# Refining an antibody against a pyridoxamine kinase domain protein

The target is a pyridoxamine kinase domain protein: MVKHLARAGYSRDRFEMLLVTADEAWHISRPLVDFGMRQPVGVGDVTSGLLLVKLLQGATLQEALEHVTAAVYEIMVTTKAMQEYELQVVAAQDRIAKPEHDFSATKL

The starting antibody Fv, with each chain numbered sequentially, is: VH: EVQLVESGGGLVQPGGSLRLSCAASGFTFSDYPMHWVRQATGKGLEWVSGINILGITNYPDSVKGRFTISRENAKNSLYLQMNSLRAGDTAVYYCARLESGFSSSRRLRDVWGQGTTVTVSS VL: DIQMTQSPSTLSASVGDRVTITCRASQSNIYGVAWYQQKPGKAPKLLIYKDDRLASGVPSRFSGSGSGTEFTLTISSLQPDDFATYYCKQYYFPHTFGQGTKVEIK

Structure prediction before any mutation:
Amino acid sequence: MVKHLARAGYSRDRFEMLLVTADEAWHISRPLVDFGMRQPVGVGDVTSGLLLVKLLQGATLQEALEHVTAAVYEIMVTTKAMQEYELQVVAAQDRIAKPEHDFSATKL
Amino acid sequence: EVQLVESGGGLVQPGGSLRLSCAASGFTFSDYPMHWVRQATGKGLEWVSGINILGITNYPDSVKGRFTISRENAKNSLYLQMNSLRAGDTAVYYCARLESGFSSSRRLRDVWGQGTTVTVSS
Amino acid sequence: DIQMTQSPSTLSASVGDRVTITCRASQSNIYGVAWYQQKPGKAPKLLIYKDDRLASGVPSRFSGSGSGTEFTLTISSLQPDDFATYYCKQYYFPHTFGQGTKVEIK
Repeated sequence: MVKHLARAGYSRDRFEMLLVTADEAWHISRPLVDFGMRQPVGVGDVTSGLLLVKLLQGATLQEALEHVTAAVYEIMVTTKAMQEYELQVVAAQDRIAKPEHDFSATKL
Repeated sequence: EVQLVESGGGLVQPGGSLRLSCAASGFTFSDYPMHWVRQATGKGLEWVSGINILGITNYPDSVKGRFTISRENAKNSLYLQMNSLRAGDTAVYYCARLESGFSSSRRLRDVWGQGTTVTVSS
Repeated sequence: DIQMTQSPSTLSASVGDRVTITCRASQSNIYGVAWYQQKPGKAPKLLIYKDDRLASGVPSRFSGSGSGTEFTLTISSLQPDDFATYYCKQYYFPHTFGQGTKVEIK
């Protein structure tokens, strides 16, 4: 059971997350996507929702965390490229399914 | 070393029931989705059940309502309860830790047992 | 459900031949396919996952390609160890395998 999923660390250039269960902790990072003064909302909700979907589809916890980190990165990049502040999940949908970037989780 | 060992196969009459077991070793069992795959003699592979790390199960229509997959993580064990058995369920049943399609790791490997035989015959 | 159709069902080949096996999905398959090798009396062995990624310990003469509805397994130079039956599998629930392609010695 996942007990905690939250941003970790204080890097200016990276977005870092911890995933904590009863027995394990995982760390992952991606490039921070900066929107300046106005930031999109709902990143946490999308992340949690996609994580649940991947676990239901039969991913391991590591696989789900890695996939979701890549998928959220694609959403953020797509949203910024469209000059939007609402997360562009539909526009990014193919890249959510097969992200173009790989990020590796580290077990702590 | 990573191993999966099935047991519980045998001869059973149509309409009967049988429970298969799979003992896992050499890896953290609770971290992985687990599956059952069967193969009738001279036939292809058929996926018959999966259970994810949340304990949610999935089945094809051919066995839905008759087969129940379960796991006991504390015992590193996977089970398949098979009810209302038919001649068409006669097969070798494999316990498997299948690649999920979501891994970013290179050079990934499945883990399969050697199978246990179920024969459904009058 | 997604049906996976393999062709050919049986293939006769000689050592050194380039062998190509095709798998077609009944609908677009954005999660891709895996390829398995199976020898008589043995459990299947994963060769390729996520369309084109080589599984651990699999020789580089095996390769995969394809997307959408059509996927291909290629053996660049067939070796004696490669005479076996090959299956594709897709990842949507329920998981489904192709019917198999038996590669036999000519």

All structures and binding changes here come from computational predictions, not from measurements.

## Round 1: Heavy Leu54→His

Should heavy Leu54→His be adopted, the target is predicted to be held far more weakly. The leucine, in CDR-H2, rests against target Leu55 and Leu56 at the end of a helix. With histidine, no reliable bound arrangement emerges. A polar ring is probably a poor partner for these hydrocarbon side chains. The starting sequence remains the working design.

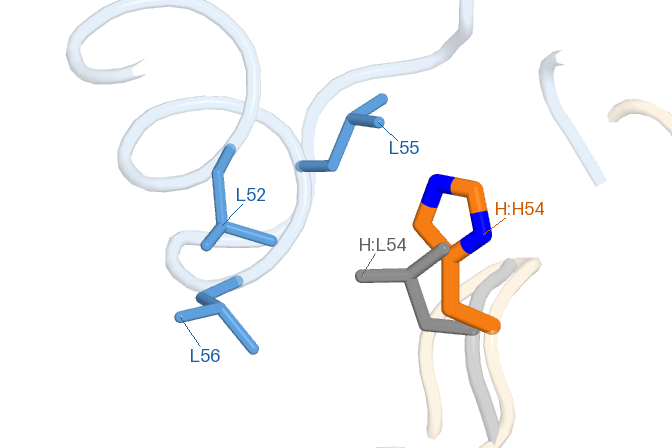
Heavy Leu54→His is laid onto the earlier pose beside target Leu55 and Leu56, with the old side chain gray, the new one orange and target residues blue. In every panel, a dashed line is a polar contact in that particular model; only those that persist from model to model count as bonds in the text.

## Round 2: Heavy Phe102→His

If the binder undergoes heavy Phe102→His, its complex with the target is expected to form far less readily. This CDR-H3 phenylalanine lies against target Lys54, Gln57 and Ala59, whereas the variant cannot be placed with confidence. Histidine is also aromatic, but smaller and more polar, which suggests that the site needs a broad nonpolar face. Phenylalanine stays.

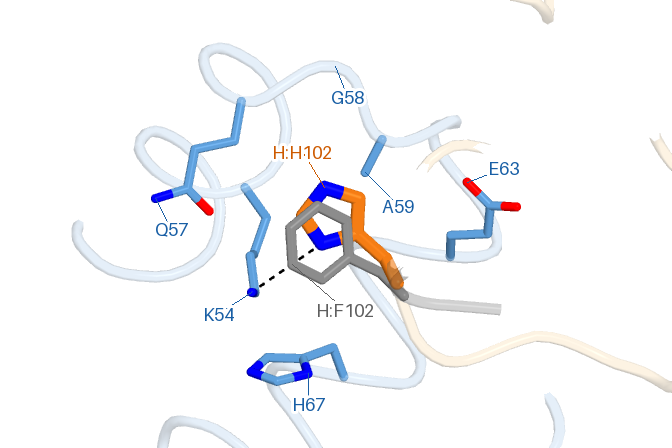
Heavy Phe102→His is shown with target Lys54, Gln57 and Ala59.

## Round 3: Heavy Asp31→Ser

Swapped into the working design, heavy Asp31→Ser boosts predicted binding. The aspartate, in CDR-H1, places a negative charge near the equally negative target Glu24. Serine is neutral and forms a hydrogen bond to that glutamate, so the likely explanation is that a repulsion has become an attraction. The replacement is carried forward.

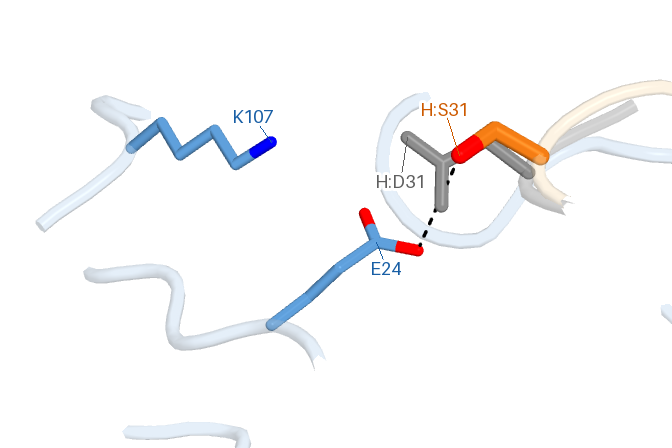
Heavy Asp31→Ser is shown with target Glu24 and Lys107.

## Round 4: Heavy Ile56→Met and Phe102→Ser

The short version for heavy Ile56→Met with Phe102→Ser: likely worse binding. In CDR-H2, methionine meets target Leu56 as isoleucine does. The serine touches target Glu63 but gives up the phenyl ring's contacts with target Lys54, Gln57 and Ala59. That loss fits round 2, although the effects of the two replacements cannot be separated. Neither is kept.

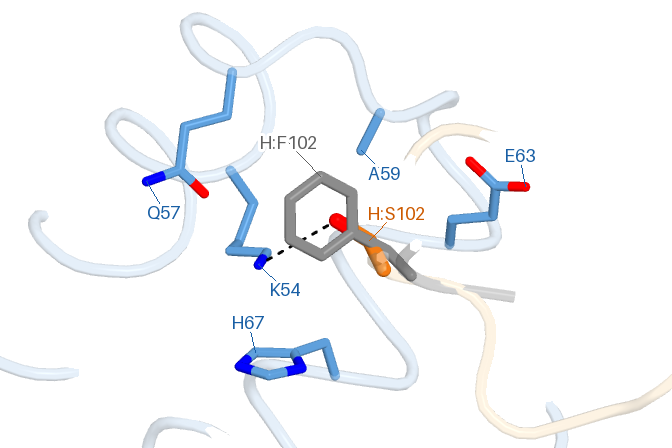
Heavy Phe102→Ser appears among target Lys54, Gln57, Ala59 and Glu63.

## Round 5: Heavy Tyr32→Asp and Ser100→Thr, light Tyr31→Asn

Should heavy Tyr32→Asp, heavy Ser100→Thr and light Tyr31→Asn be adopted, the target is predicted to be held about as tightly. Both tyrosines give way to shorter side chains: heavy Asp32 only grazes target Thr60, and light Asn31 loses the hydrogen bond and packing with target Gln57. Meanwhile, heavy Thr100 keeps the hydrogen bond to target Glu63 and adds packing against it.

Elsewhere, heavy Ser30 gains a hydrogen bond to target Asp23, and heavy Phe102 and light Phe93 reach target Gly58. Gains and losses may cancel. The working design is unchanged.

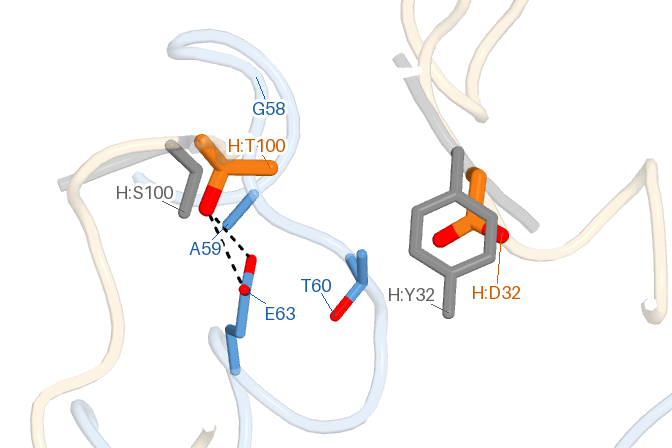
Heavy Ser100→Thr and Tyr32→Asp are shown with target Thr60 and Glu63.

## Round 6: Heavy Pro33→Lys

If the binder undergoes heavy Pro33→Lys, the complex is expected to form far less readily. The CDR-H1 proline sits against Gly58 in a target loop, and the lysine variant has no dependable pose. Glycine allows a close approach, which plausibly suits a compact ring and leaves little room for a long, charged side chain. Proline is retained.

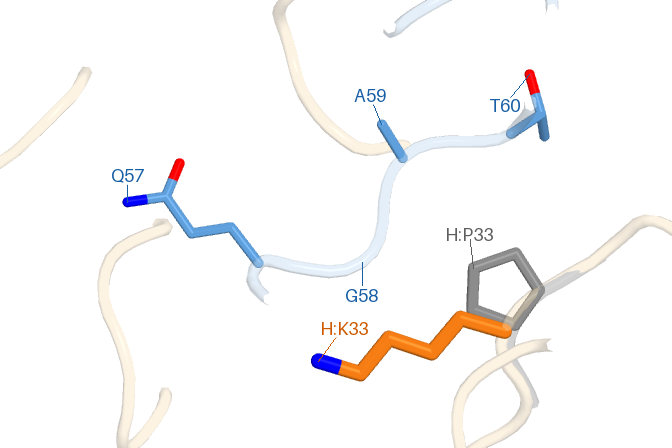
Heavy Pro33→Lys is laid onto the earlier pose beside target Gly58, Ala59 and Thr60.

## Round 7: Heavy Asn52→Gly

Introduced into the working design, heavy Asn52→Gly impairs modelled binding. The CDR-H2 asparagine hydrogen-bonds to the backbone of target Leu56, while glycine makes no lasting contact and may also loosen the loop. Heavy Pro33 gains contact with target Ala59, and heavy Ser103 trades packing for a hydrogen bond at target Glu63, but these shifts apparently do not compensate. Asparagine stays.

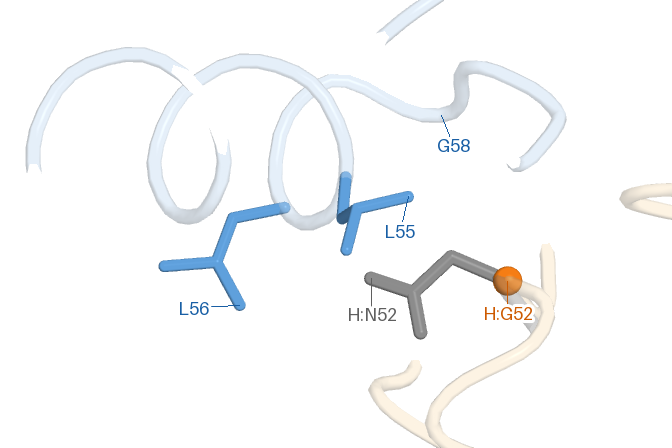
Heavy Asn52→Gly is shown with target Leu55, Leu56 and Gly58.

## Round 8: Heavy Ile56→Val and Glu99→Leu

In brief, the prediction for heavy Ile56→Val with Glu99→Leu is better binding. Direct contacts explain little: valine touches target Leu56 more lightly than isoleucine, and the CDR-H3 leucine merely brushes target Glu63, replacing a glutamate with no stable partner. Removing a negative charge near an acidic surface may help, but neither replacement is tested alone.

Farther away, heavy Thr28 gains packing and a hydrogen bond with target Glu24, and heavy Ser30 bonds to target Asp23. Heavy Ile53 leaves target Thr60, and light Asp51 loses its salt bridge to target Lys98. Both replacements enter the working design.

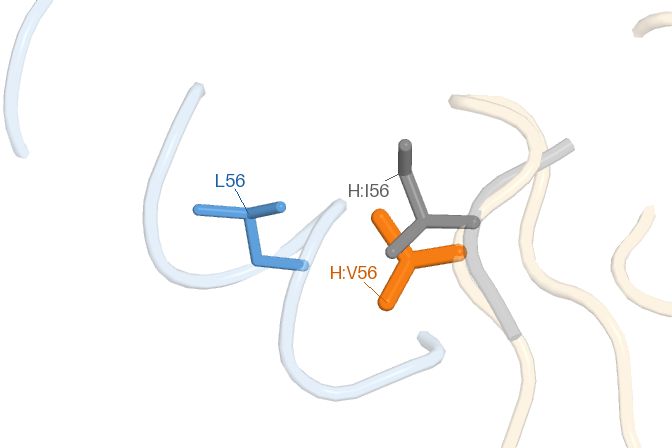
Heavy Ile56→Val appears beside target Leu56.

## Round 9: Heavy Leu54→Ile and Ser105→Tyr

Should heavy Leu54→Ile and Ser105→Tyr be adopted, the modelled hold on the target becomes far weaker. Leucine here reaches target Met1, Leu55 and Leu56, but isoleucine, which branches nearer the backbone, keeps only Leu56. The CDR-H3 tyrosine packs and hydrogen-bonds with target Gln62 and Glu66, where serine bonds only to Gln62.

Despite some added packing elsewhere, heavy Thr28 loses target Glu24 and heavy Ser31 loses its backbone bond to target Leu61. Local gains can thus accompany a poorer interface overall. Either replacement could be responsible, and both are dropped.

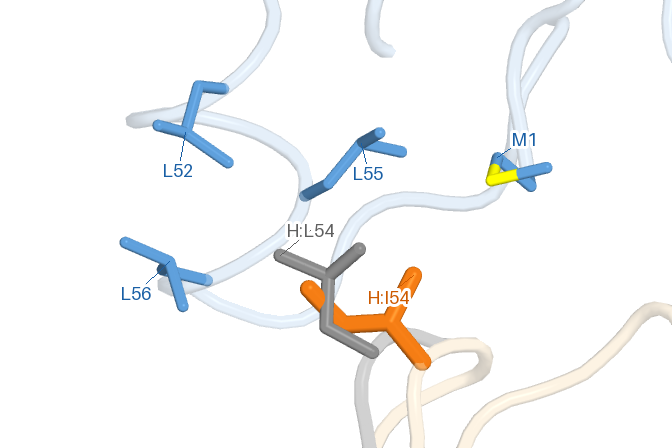
Heavy Leu54→Ile is shown with target Met1, Leu55 and Leu56.

## Round 10: Heavy Ser30→Tyr and Ser103→Lys, light Tyr31→Asp

If the binder undergoes heavy Ser30→Tyr, heavy Ser103→Lys and light Tyr31→Asp, the complex is predicted to form far less readily. The original residues hydrogen-bond to target Asp23, Glu63 and Gln57, respectively. The variant yields no trustworthy pose, so its contacts cannot identify a cause. Large side chains may crowd sites that suit serine, even where lysine offers a complementary charge. None is kept.

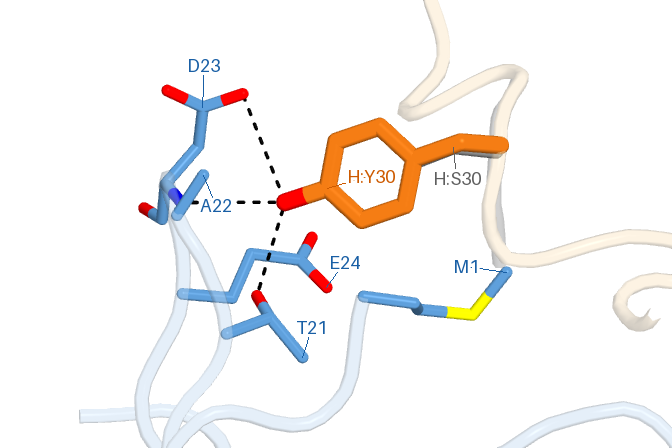
Heavy Ser30→Tyr appears near target Met1, Asp23 and Glu24.

## Round 11: Heavy Ser30→Gly, Ser100→Tyr and Ser105→Gly

Swapped into the working design, heavy Ser30→Gly, Ser100→Tyr and Ser105→Gly greatly impair predicted binding. The glycines forfeit hydrogen bonds to target Asp23 and Gln62. Tyrosine spreads across target Gln57, Gly58 and Ala59 and bonds to the Gln57 backbone, but holds target Glu63 only through its own backbone.

Heavy Ser103 and Ser104 also lose their bonds to target Glu63 and Glu66. The new packing seems not to repay the disrupted polar network, and all three serines stay.

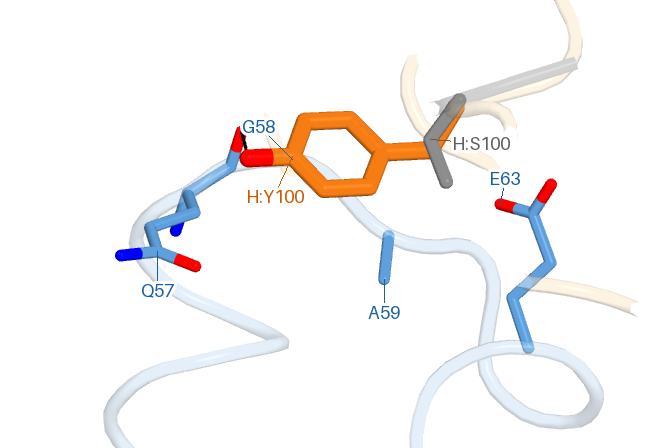
Heavy Ser100→Tyr is shown with target Gln57, Gly58, Ala59 and Glu63.

## Round 12: Heavy Ile53→Val and Ser100→Thr, light Tyr92→Asn

The short version for heavy Ile53→Val, heavy Ser100→Thr and light Tyr92→Asn: better binding is expected. In CDR-H2, valine keeps target Leu55 and exchanges target Leu61 for Met1. Threonine preserves serine's hydrogen bonds to target Glu63 and, being larger by a methyl group, also meets target Gly58. Light position 92 has no persistent contact before or after.

Nearby, the backbones of heavy Gly101 and Phe102 gain bonds to target Glu63 and His67. Heavy Ser103 moves its bond from target Glu63 to Glu66, which heavy Ser104 releases, and heavy Leu54 loses target Met1. CDR-H3 may be better seated, but threonine cannot take sole credit, since it also appears in the neutral round 5. All three replacements are carried forward.

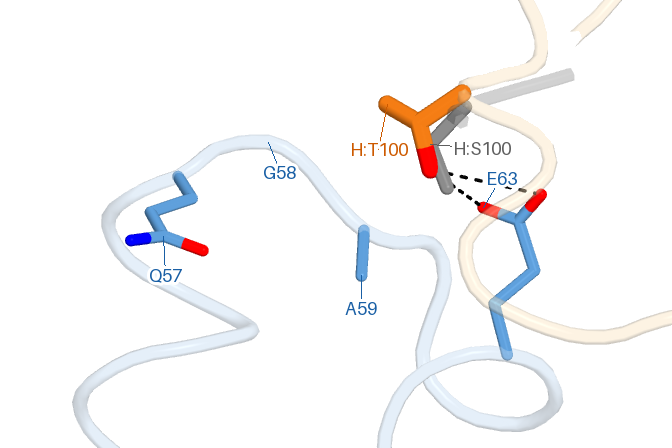
Heavy Ser100→Thr appears beside target Gly58 and Glu63.

## Round 13: Heavy Arg107→Ser, light Asn29→Val

Should heavy Arg107→Ser and light Asn29→Val be adopted, the target is predicted to be held far more weakly. The long CDR-H3 arginine hydrogen-bonds to the backbone of target Ala105, a contact that serine loses. Light position 29 has no regular target partner in either form.

Heavy Thr100 also leaves target Gly58, and the backbone bonds gained in round 12 disappear. Arginine may brace the loop, though an indirect light-chain effect is possible. Both replacements are discarded.

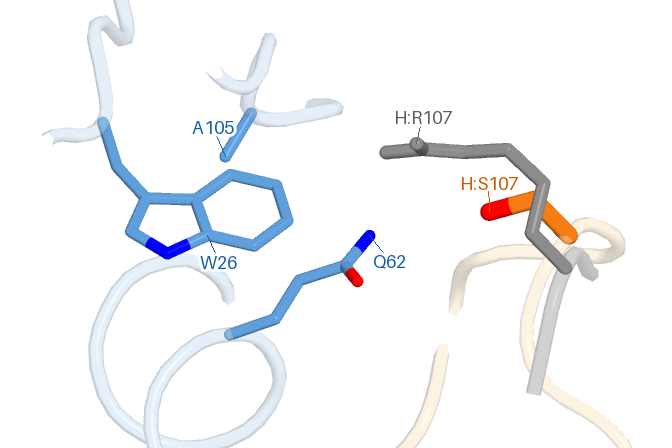
Heavy Arg107→Ser is shown with target Trp26, Gln62 and Ala105.

## Round 14: Heavy Ser105→Lys and Asp110→Glu, light Pro94→Glu

If the binder undergoes heavy Ser105→Lys, heavy Asp110→Glu and light Pro94→Glu, the complex is expected to form about as readily. Lysine loses serine's hydrogen bond to target Gln62, while the other two positions still make no sustained contact. Heavy Thr100 and Gly101 lose backbone bonds to target Glu63, but heavy Thr100 and Phe102 gain packing against it, perhaps offsetting the losses. The working design stands.

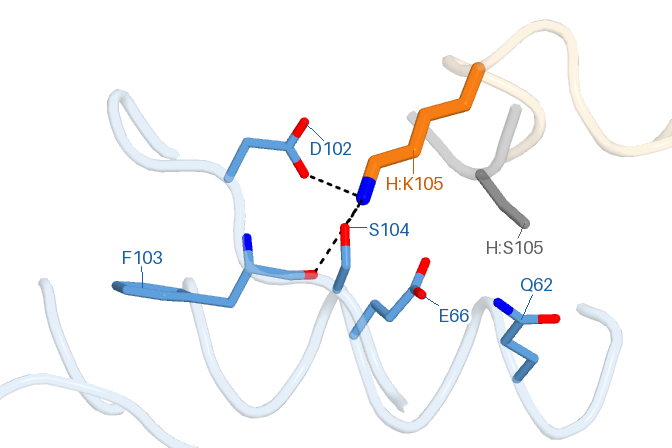
Heavy Ser105→Lys appears near target Gln62, Glu66 and Asp102.

## Round 15: Heavy Ser103→Thr and Arg109→Lys

Placed in the working design, heavy Ser103→Thr and Arg109→Lys impair computed binding. Threonine keeps the hydrogen bond to target Glu66 and packing against target Glu63, but no longer packs against Glu66. Neither residue at heavy position 109 engages the target steadily. Backbone bonds from heavy Thr100 to target Glu63 and from heavy Phe102 to target His67 are lost, suggesting a shift in CDR-H3. Neither replacement is kept.

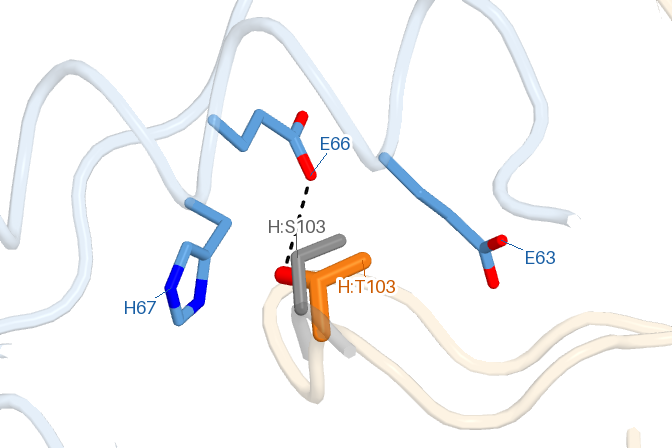
Heavy Ser103→Thr is shown with target Glu63, Glu66 and His67.

## Round 16: Heavy Ser103→Thr and Arg107→Ser

In brief, the prediction for heavy Ser103→Thr with Arg107→Ser is worse binding. This time threonine retains serine's contacts and adds target His67. However, heavy position 107 loses its bond to target Ala105, and heavy Thr100 its backbone bond to target Glu63. Each replacement has now appeared in two unfavorable combinations, which casts suspicion on both without isolating either. Both are set aside.

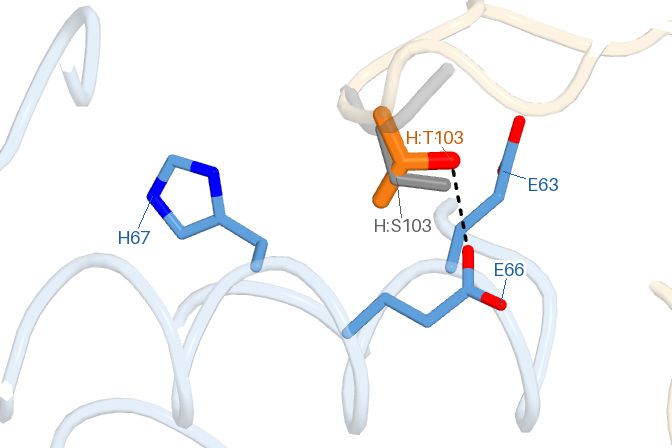
Heavy Ser103→Thr appears beside target Glu63, Glu66 and His67.

## Round 17: Heavy Thr28→His, Ser31→Lys and Phe102→Thr

Should heavy Thr28→His, Ser31→Lys and Phe102→Thr be adopted, a far weaker hold on the target is expected. Heavy Thr28 hydrogen-bonds to target Glu24 and Lys107, heavy Ser31 to target Glu24 and the Leu61 backbone, and heavy Phe102 covers target Lys54, Gln57 and Ala59. No convincing complex emerges for the variant. The result agrees with earlier losses of the phenyl ring, but the bulkier CDR-H1 residues may contribute. The working design is retained.

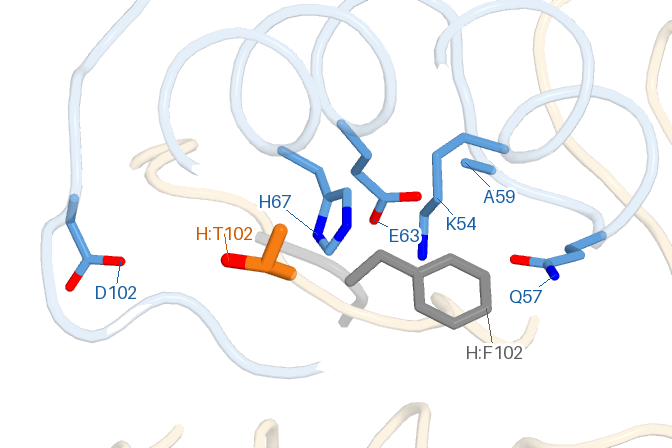
Heavy Phe102→Thr is shown with target Lys54, Gln57, Ala59 and His67.

## Round 18: Heavy Ser104→Thr and Ser105→Ala, light Phe93→Ile

If the binder undergoes heavy Ser104→Thr, heavy Ser105→Ala and light Phe93→Ile, the complex is predicted to form less readily. Threonine gives up a hydrogen bond and packing with target Asp102 and only skims target Glu66. Alanine lacks the hydroxyl that bonds to target Gln62. In CDR-L3, the ring's packing against target Gln57 gives way to faint contact with target Leu56 and Gln57. Heavy Thr28 and Thr100 lose contacts too, so the cost may be shared. None is adopted.

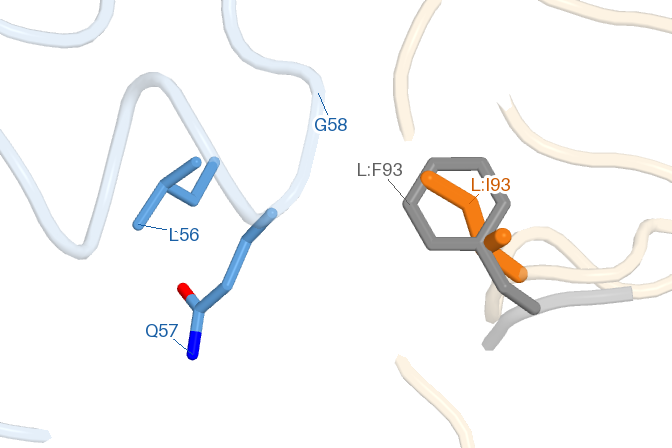
Light Phe93→Ile is shown with target Leu56, Gln57 and Gly58.

## The final design

The best design is the one from round 12: VH: EVQLVESGGGLVQPGGSLRLSCAASGFTFSSYPMHWVRQATGKGLEWVSGINVLGVTNYPDSVKGRFTISRENAKNSLYLQMNSLRAGDTAVYYCARLLTGFSSSRRLRDVWGQGTTVTVSS VL: DIQMTQSPSTLSASVGDRVTITCRASQSNIYGVAWYQQKPGKAPKLLIYKDDRLASGVPSRFSGSGSGTEFTLTISSLQPDDFATYYCKQYNFPHTFGQGTKVEIK

It carries heavy Asp31→Ser, Ile53→Val, Ile56→Val, Glu99→Leu and Ser100→Thr, together with light Tyr92→Asn. Its predicted binding is far better than that of the starting design, and its interface is modelled with moderate confidence.

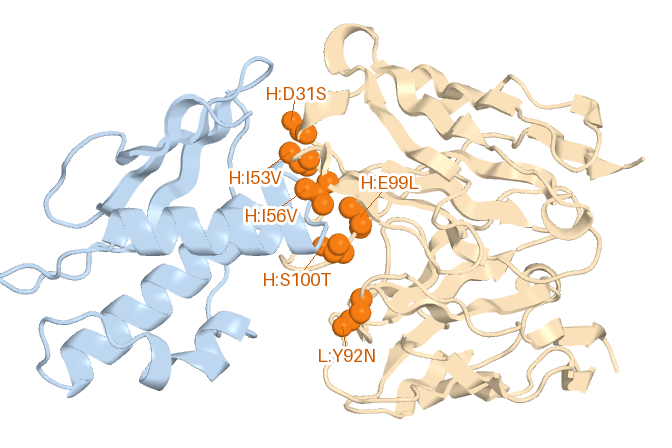
The final complex has the target in pale blue and the binder in pale orange, with side chains that differ from the start as orange spheres.

## What this target wants from a binder

The predictions favor well-fitted nonpolar side chains along the target's helix end and loop, from Lys54 to Thr60. Heavy Val53, Leu54 and Val56 cover target Leu55 and Leu56, while heavy Tyr32, Pro33 and Phe102 and light Tyr31 and Phe93 line the loop. The evidence is clearest for heavy Leu54, Pro33 and Phe102, where single polar or charged replacements sharply reduce predicted binding. Asparagine is also preferred to glycine at heavy position 52, although its hydrogen bond is not evident in the final model.

Against the target's acidic residues, the predictions favor small, neutral hydroxyl side chains. Heavy Thr28, Ser30 and Ser31 serve target Asp23 and Glu24, and heavy Thr100, Ser103 and Ser104 serve target Glu63, Glu66 and Asp102. A negative charge beside target Glu24 is disfavored. More tentatively, because the evidence comes from combined replacements, the predictions argue against adding bulk at these hydroxyl positions, shortening heavy Arg107 or disturbing the CDR-H3 backbone bonds to target Glu63 and His67 without compensating contacts.